Engineer: The site's most distinctive residue is a loop glutamate, met by both an arginine and a histidine from the antibody. The target is NIF3, the NGG1p interacting factor 3 protein of Actinomycetes, and the binder is an Fv, numbered sequentially along each chain.

Target: MTSARPDAPGSEGSRPLAPDASPPGRPTRSSGPLDVLVFYSPVEATETVLAAVFAAGAGAIGDYTECAWLVEGSGRFRPGSGARPAIGQVGELEELPEHRVEVVLPRHRRREVVAALRAAHPYEEPAFHVLETADIDPA

Starting Fv: VH: EVQLVESGGGLVQPGGSLRLSCAASGYTFSIYIIHWVRQAPGKGLEWVARVFTSSGSTSYNQKFKGRFTLSVDNSKNTAYLQMNSLRAEDTAVYYCARTHLQWWGQGTLVTVSS VL: DIQMTQSPSSLSASVGDRVTITCRSSQSLEDPLGISLLHWYQQKPGKAPKLLIYTTIILQSGVPSRFSGSGSGTDFTLTISSLQPEDFATYFCSQNLGGSTTFGQGTKVEIK

Co-folded model of the target and the binder:
């Protein structure tokens, strides 16, 4: 508001309301530094995990929300030892379709986003990492 | 909605065996972990075991080594806890729960008594 | 195994009180990003446990905002900012670092 308390206009004089309003889609100030979350998810769980990280604040680029990049591949790992098999083999190599997912997030939300990822992922020790982005526009 | 329902509890004599079932619905069973957790009357929570439902790979609390076996049947969306050589101290409510222990069943009581 | 020790074992408090429960682990629960794999549960008599807080800070859906978690490393706190009659329950912490889970012994909260 241009000073609803009408500081009387003329405030800087400009009447900036409509003419000064930038079109949507452009930030009017720095949003702070960004991170990229990279995680790996069984393909069946990806939408669930994405919903959780989006709700925690990831995936916004300008006016767009729920932004992510996905590529399908084959994930592989061997679950921890010490198991006693009832049906099959202990520590057998798992190999399954997975997405590699990239999602941008504000750095100050990193802990909340990663915690949301862990809570939604079907594995207790999900594969993921966080990359810091460089500042392109030095202040 | 995610649901887990335990069954198979009951009265059993020491030295006996019992198989508990955990029937799951409302999600893709074959990609999540199932845990078993127990609680003796008036006592705290004790983790028993977990299973990766995709492969049947398991991990156990060493306290139950050799006596309890956790398995899955993905065609029925069900995990099983086979308990052998039961002792009085195994008397407890047995819960199943999904990855991160976020969703729990209502529990099934196992009583080991002569 | 990682041992989890809660304090106090029980407490009595009045409605409206601020209540804190602590949990200490025998070793650090932090992953490489500094996220502690420490979780809080509420259990009422005759019911299954209910997850309140995951990874120290993530309040679960439907859990009132008077519940909060804090801490890192080996020392953690569950706080109830203004105790309500429905908060009369036993509270457990747990950890799941490395694929095995251990629980604290529980803290019983009784209304004075």
């Amino acid at each position: 508001m241009t000073s609803a308390r009408p500081d009387a206009p003329g405030s800087e004089g400009s009447r900036p309301l409509a003419p000064d309003a930038s079109p949507p889609g452009r930030p009017t100030r720095s949003s702070g530094p960004l991170d990229v979350l990279v995680f790996y998810s069984p393909v069946e769980a990806t939408e669930t995990v994405l919903a959780a990280v989006f709700a925690a604040g990831a995936g916004a680029i300008g006016d767009y929300t729920e932004c992510a990049w996905l590529v399908e591949g084959s994930g592989r790992f061997r679950p921890g030892s010490g198991a006693r098999p009832a049906i099959g083999q202990v520590g057998e190599l798992e190999e399954l379709p997975e997405h590699r997912v990239e999602v941008v997030l504000p750095r100050h939300r990193r802990r909340e986003v990663v915690a949301a990822l862990r809570a939604a992922h079907p594995y207790e020790e999900p594969a993921f990492h966080v990359l810091e982005t460089a500042d392109i526009d030095p202040a | 909605e995610v649901q887990l329902v335990e069954s198979g509890g009951g009265l059993v004599q020491p030295g006996g065996s019992l198989r508990l079932s955990c029937a799951a619905s409302g999600y893709t069973f074959s990609i999540y972990i199932i845990h078993w957790v127990r609680q003796a009357p008036g006592k705290g929570l004790e983790w028993v075991a977990r299973v990766f439902t995709s492969s049947g790979s398991t991990s156990y609390n060493q306290k139950f080594k050799g006596r309890f076996t956790l398995s899955v049947d993905n065609s029925k969306n069900t995990a099983y806890l086979q308990m052998n050589s039961l002792r009085a101290e195994d008397t407890a409510v047995y819960y199943c729960a999904r990855t991160h222990l976020q969703w729990w069943g209502q529990g099934t009581l196992v009583t080991v008594s002569s | 195994d990682i041992q989890m020790t809660q304090s106090p074992s029980s407490l009595s408090a009045s409605v409206g009180d601020r209540v804190t429960i602590t949990c200490r682990s025998s070793q650090s629960l932090e992953d490489p990003l500094g996220i502690s794999l420490l979780h809080w549960y509420q259990q009422k008599p005759g019911k299954a446990p209910k997850l309140l807080i995951y990874t120290t800070i993530i309040l679960q859906s439907g859990v009132p905002s008077r519940f909060s978690g804090s801490g890192s490393g080996t020392d953690f706190t569950l706080t109830i900012s203004s105790l309500q009659p429905e908060d009369f329950a036993t509270y457990f912490c747990s950890q799941n670092l490395g694929g095995s889970t251990t629980f604290g012994q529980g803290t019983k909260v009784e209304i004075k």

Analyst: That glutamate is E124. Residues marked HC or LC belong to the binder's heavy or light chain, and the others to the target. Every structure here, and every gain, loss or tie, is a computational estimate rather than a measurement.

Engineer: What does HC I31Y/LC G34Y do? HC I31 rests on P42 and P122, while LC G34 grazes R111.

Analyst: Predicted affinity is much lower, and no reliable pose emerges. Either tyrosine may be too bulky.

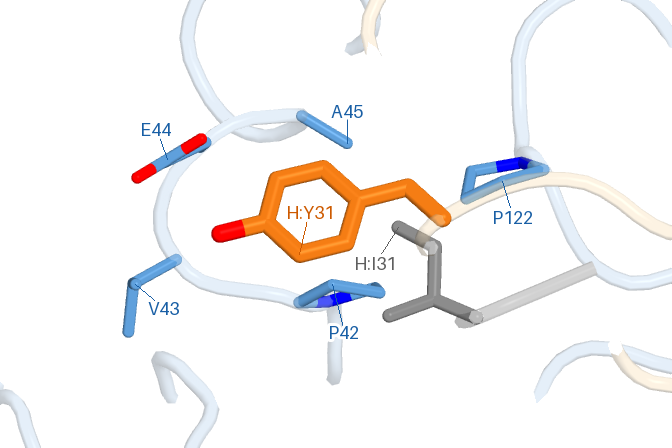
HC I31Y near target P42, E44 and P122, with the old side chain gray, the new one orange and target residues blue. These views use one predicted model apiece and draw its polar contacts as dashes; some don't hold up in repeat predictions, and the text doesn't count them.

Engineer: And HC S55A? The serine hydrogen-bonds to E94 through its side chain and backbone.

Analyst: It is superior by the score and becomes the working design. Alanine only brushes E94 and nearby residues, while the HC H100 backbone gains a hydrogen bond to E124. Perhaps the serine's bonds scarcely repay the cost of shedding water.

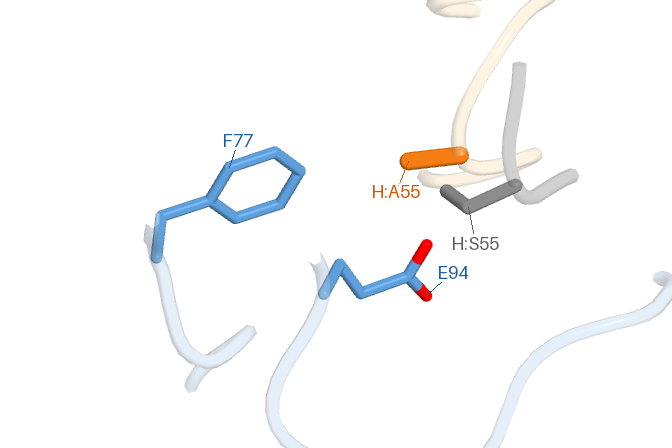
HC S55A with target F77 and E94.

Engineer: HC T99 lies against P122 and Y123 and hydrogen-bonds to the P122 backbone. How does HC T99M fare?

Analyst: It is far inferior by the score, with no dependable pose. Methionine lacks the hydroxyl and is probably too long to fit.

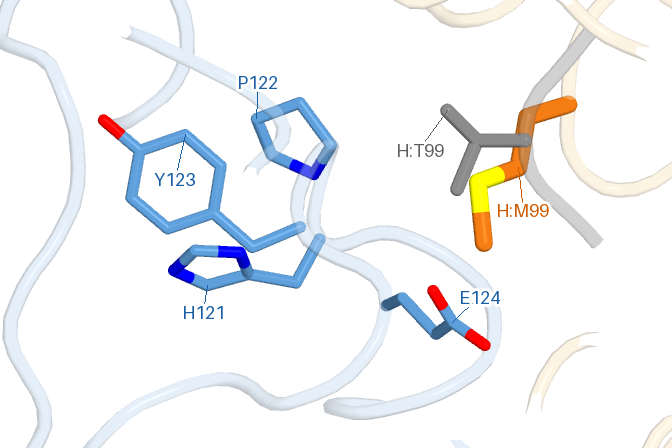
HC T99M beside target P122, Y123 and E124.

Engineer: Take HC G56T with LC D31W/I35Q/G99N. HC G56 has no lasting contact, LC D31 pairs with R118, LC I35 touches R111 and V114, and the LC G99 backbone bonds to E125.

Analyst: Predicted affinity is far lower, and the binding mode is unresolved. Losing the salt bridge or the flexible glycines could be responsible.

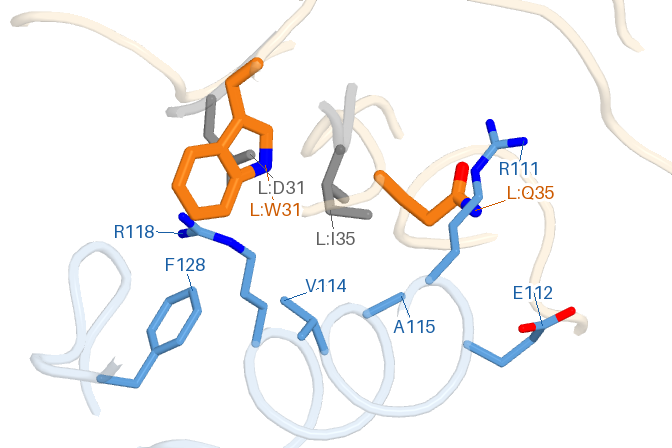
LC D31W/I35Q overlaid on the earlier pose, near target R111, V114 and R118.

Engineer: What about HC S54N with LC Y54E/I58M/N96L? HC S54 skims E94, LC Y54 covers R118 and A119, LC I58 meets A115, and LC N96 grazes E124.

Analyst: That variant is inferior by the score. The pose moves and HC N54 bonds to the E95 backbone, but LC E54 touches only A119, and HC H100 loses bonds to A119 and E124. Less coverage of the target helix may contribute.

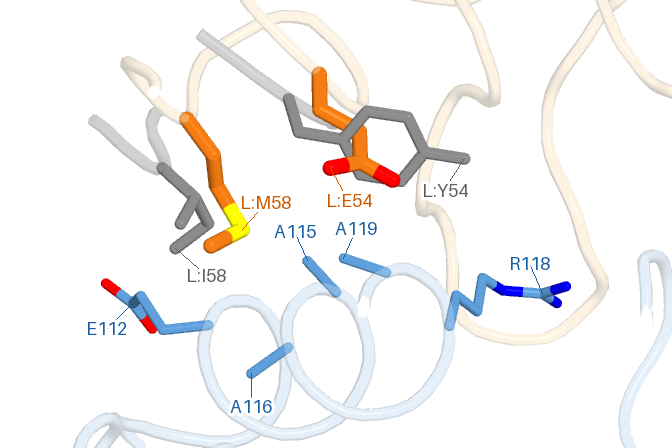
LC Y54E/I58M against target A115, R118 and A119.

Engineer: Consider HC H100F with LC I35Y/Y54W/T55F. HC H100 bonds to the backbone of R118, A119 and H121, and the LC residues line the helix from R111 to A119.

Analyst: Predicted affinity is much lower, without a credible pose. Phenylalanine's ring cannot make those bonds, and the larger side chains together may crowd the helix.

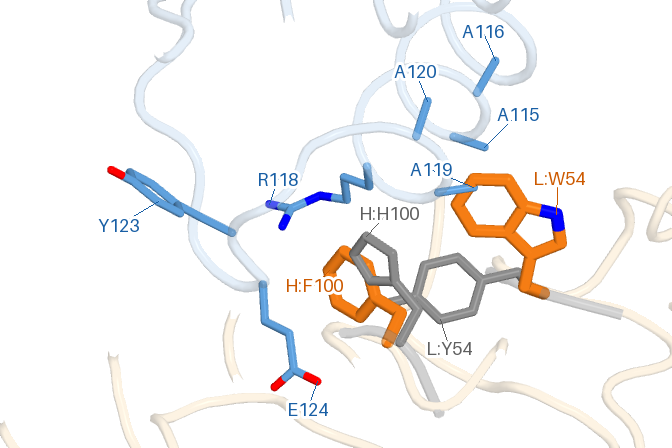
HC H100F/LC Y54W laid onto the earlier pose, by target R118, A119 and E124.

Engineer: How about HC I33Y/LC I57F? HC I33 contacts Y123 and E124, and LC I57 contacts R111 and E112.

Analyst: Predicted affinity is higher, making this the working design. The pose adjusts: HC Y33 keeps its partners, LC F57 also reaches A115, and HC F52 settles against F77 and Y123. Broader packing is a likely reason, though neither ring can be credited alone.

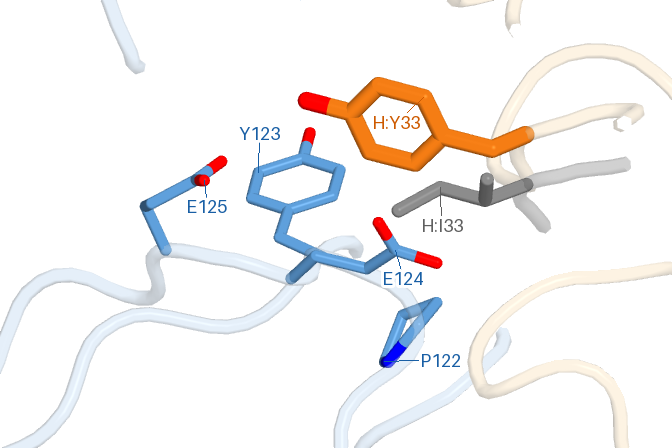
HC I33Y next to target Y123 and E124.

Engineer: What happens with HC T58S/LC D31L? HC T58 just reaches S81, and LC D31 forms the R118 salt bridge.

Analyst: By the score it is far inferior, and its placement is uncertain. Both variants that remove this aspartate fare badly, suggesting the charge matters, although both carry other substitutions.

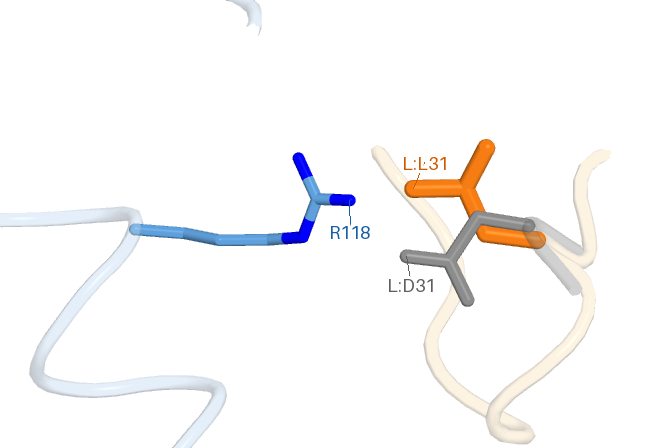
LC D31L superimposed on the earlier pose, facing target R118.

Engineer: And HC H35N/R50K? HC H35 hydrogen-bonds to E124, while HC R50 bridges to E124 and E125.

Analyst: Predicted affinity is lower. The asparagine hardly reaches E124, the lysine pairs with E124 alone, and HC H100 loses its hold there. Keeping the positive charge seems insufficient without the original reach and geometry.

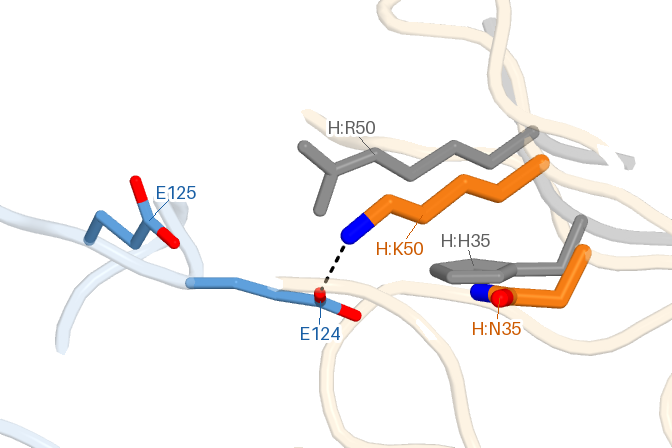
HC H35N/R50K around target E124 and E125.

Engineer: HC F52 sits on F77 and Y123, and LC F57 on R111, E112 and A115. What does HC F52L/LC F57T give?

Analyst: A variant inferior by the score. In a shifted pose, the leucine retains only Y123 and the threonine has no stable contact. The smaller side chains probably cover too little surface.

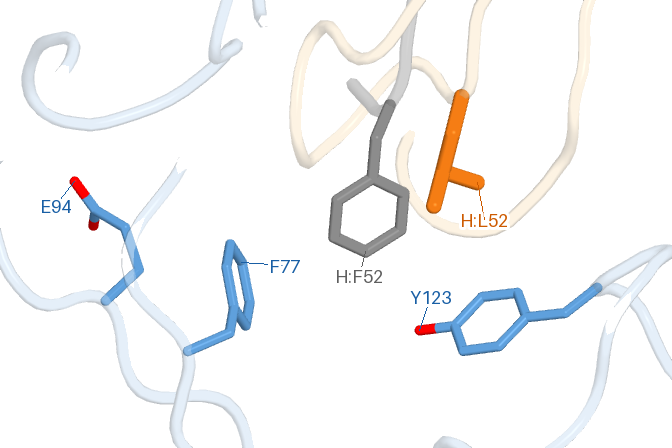
HC F52L with target F77, E94 and Y123.

Engineer: What of HC T99H? The threonine still bonds to the P122 backbone, and touches E124.

Analyst: Predicted affinity is far lower. Histidine bonds to the backbone of A119, A120 and H121, but the binder moves, losing the HC H35 bond to E124 and the HC I31 packing on both prolines. As with methionine, size is the likely trouble.

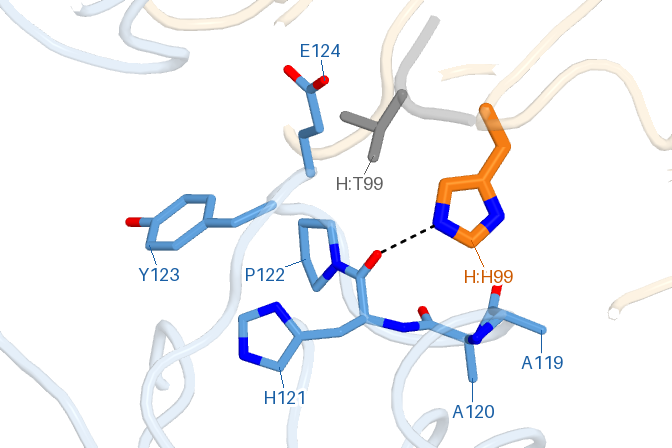
HC T99H beside the target stretch from A119 to E124.

Engineer: And HC I31R, replacing the isoleucine on P42 and P122?

Analyst: It is much inferior by the score. Arginine gains a salt bridge with E44 and touches L96, but leaves P122. An exposed ion pair apparently cannot replace compact nonpolar packing, consistent with the tyrosine variant here.

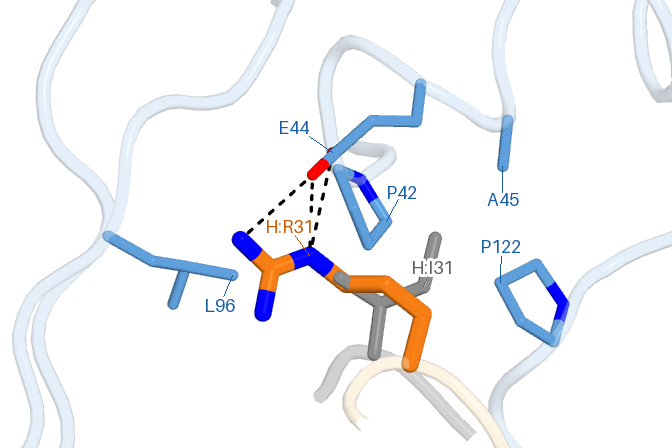
HC I31R among target P42, E44, L96 and P122.

Engineer: HC S57 leans on P79. Does HC S57T matter?

Analyst: Predicted affinity is essentially unchanged, so the working design stays. Threonine adds contact with A83, perhaps offset by HC S54 losing a hydrogen bond to E94.

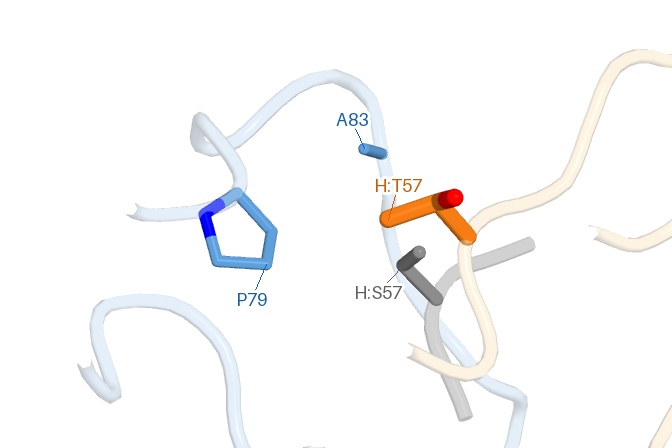
HC S57T near target P79 and A83.

Engineer: What about HC S57T/H100N with LC I35L/I58L? HC S57 touches P79, HC H100 bonds to R118, A119, H121 and E124, LC I35 meets R111, and LC I58 covers A115 and A116.

Analyst: This is superior by the score and becomes the working design. HC N100 keeps the R118 and E124 bonds, LC L35 adds V114, and HC T57 and LC L58 retain their partners. Several contacts disappear, including HC R50 with E125, so contacts alone do not explain the gain.

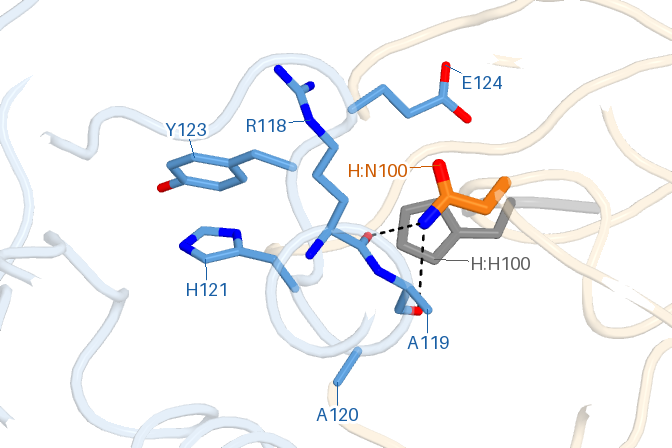
HC H100N with target R118, A119 and E124.

Engineer: Which design is best overall?

Analyst: That one, carrying HC I33Y/S55A/S57T/H100N and LC I35L/I57F/I58L. Its modelled interface is confident, and its predicted affinity is far higher than at the start.

Final Fv: VH: EVQLVESGGGLVQPGGSLRLSCAASGYTFSIYYIHWVRQAPGKGLEWVARVFTSAGTTSYNQKFKGRFTLSVDNSKNTAYLQMNSLRAEDTAVYYCARTNLQWWGQGTLVTVSS VL: DIQMTQSPSSLSASVGDRVTITCRSSQSLEDPLGLSLLHWYQQKPGKAPKLLIYTTFLLQSGVPSRFSGSGSGTDFTLTISSLQPEDFATYFCSQNLGGSTTFGQGTKVEIK

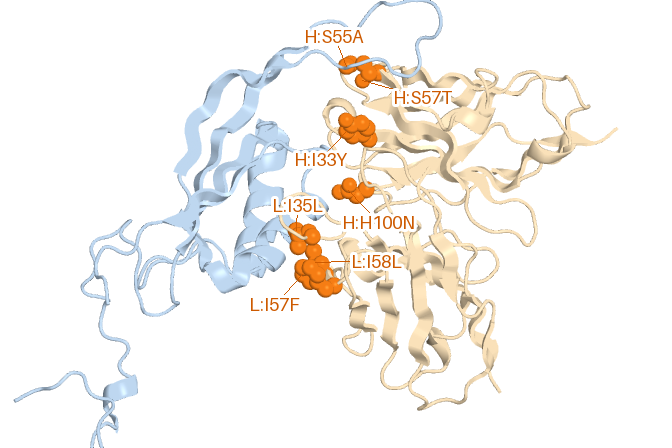
The final complex, with the target pale blue, the binder pale orange and the changed side chains as orange spheres.

Engineer: So what does this target want from a binder?

Analyst: The predictions favor a polar core: HC H35 and HC R50 holding E124, a small hydroxyl side chain at HC 99 against P122, a hydrogen-bonding one at HC 100, and an acid at LC 31 facing R118. Around it they favor compact isoleucine at HC 31, alanine at HC 55, aromatics at HC 33, HC 52, LC 54 and LC 57, and leucines at LC 35 and LC 58 along the helix. Many of these preferences rest on combined substitutions. The predictions argue against enlarging HC 31 or HC 99, piling bulk onto the helix, or trading close packing for a new salt bridge.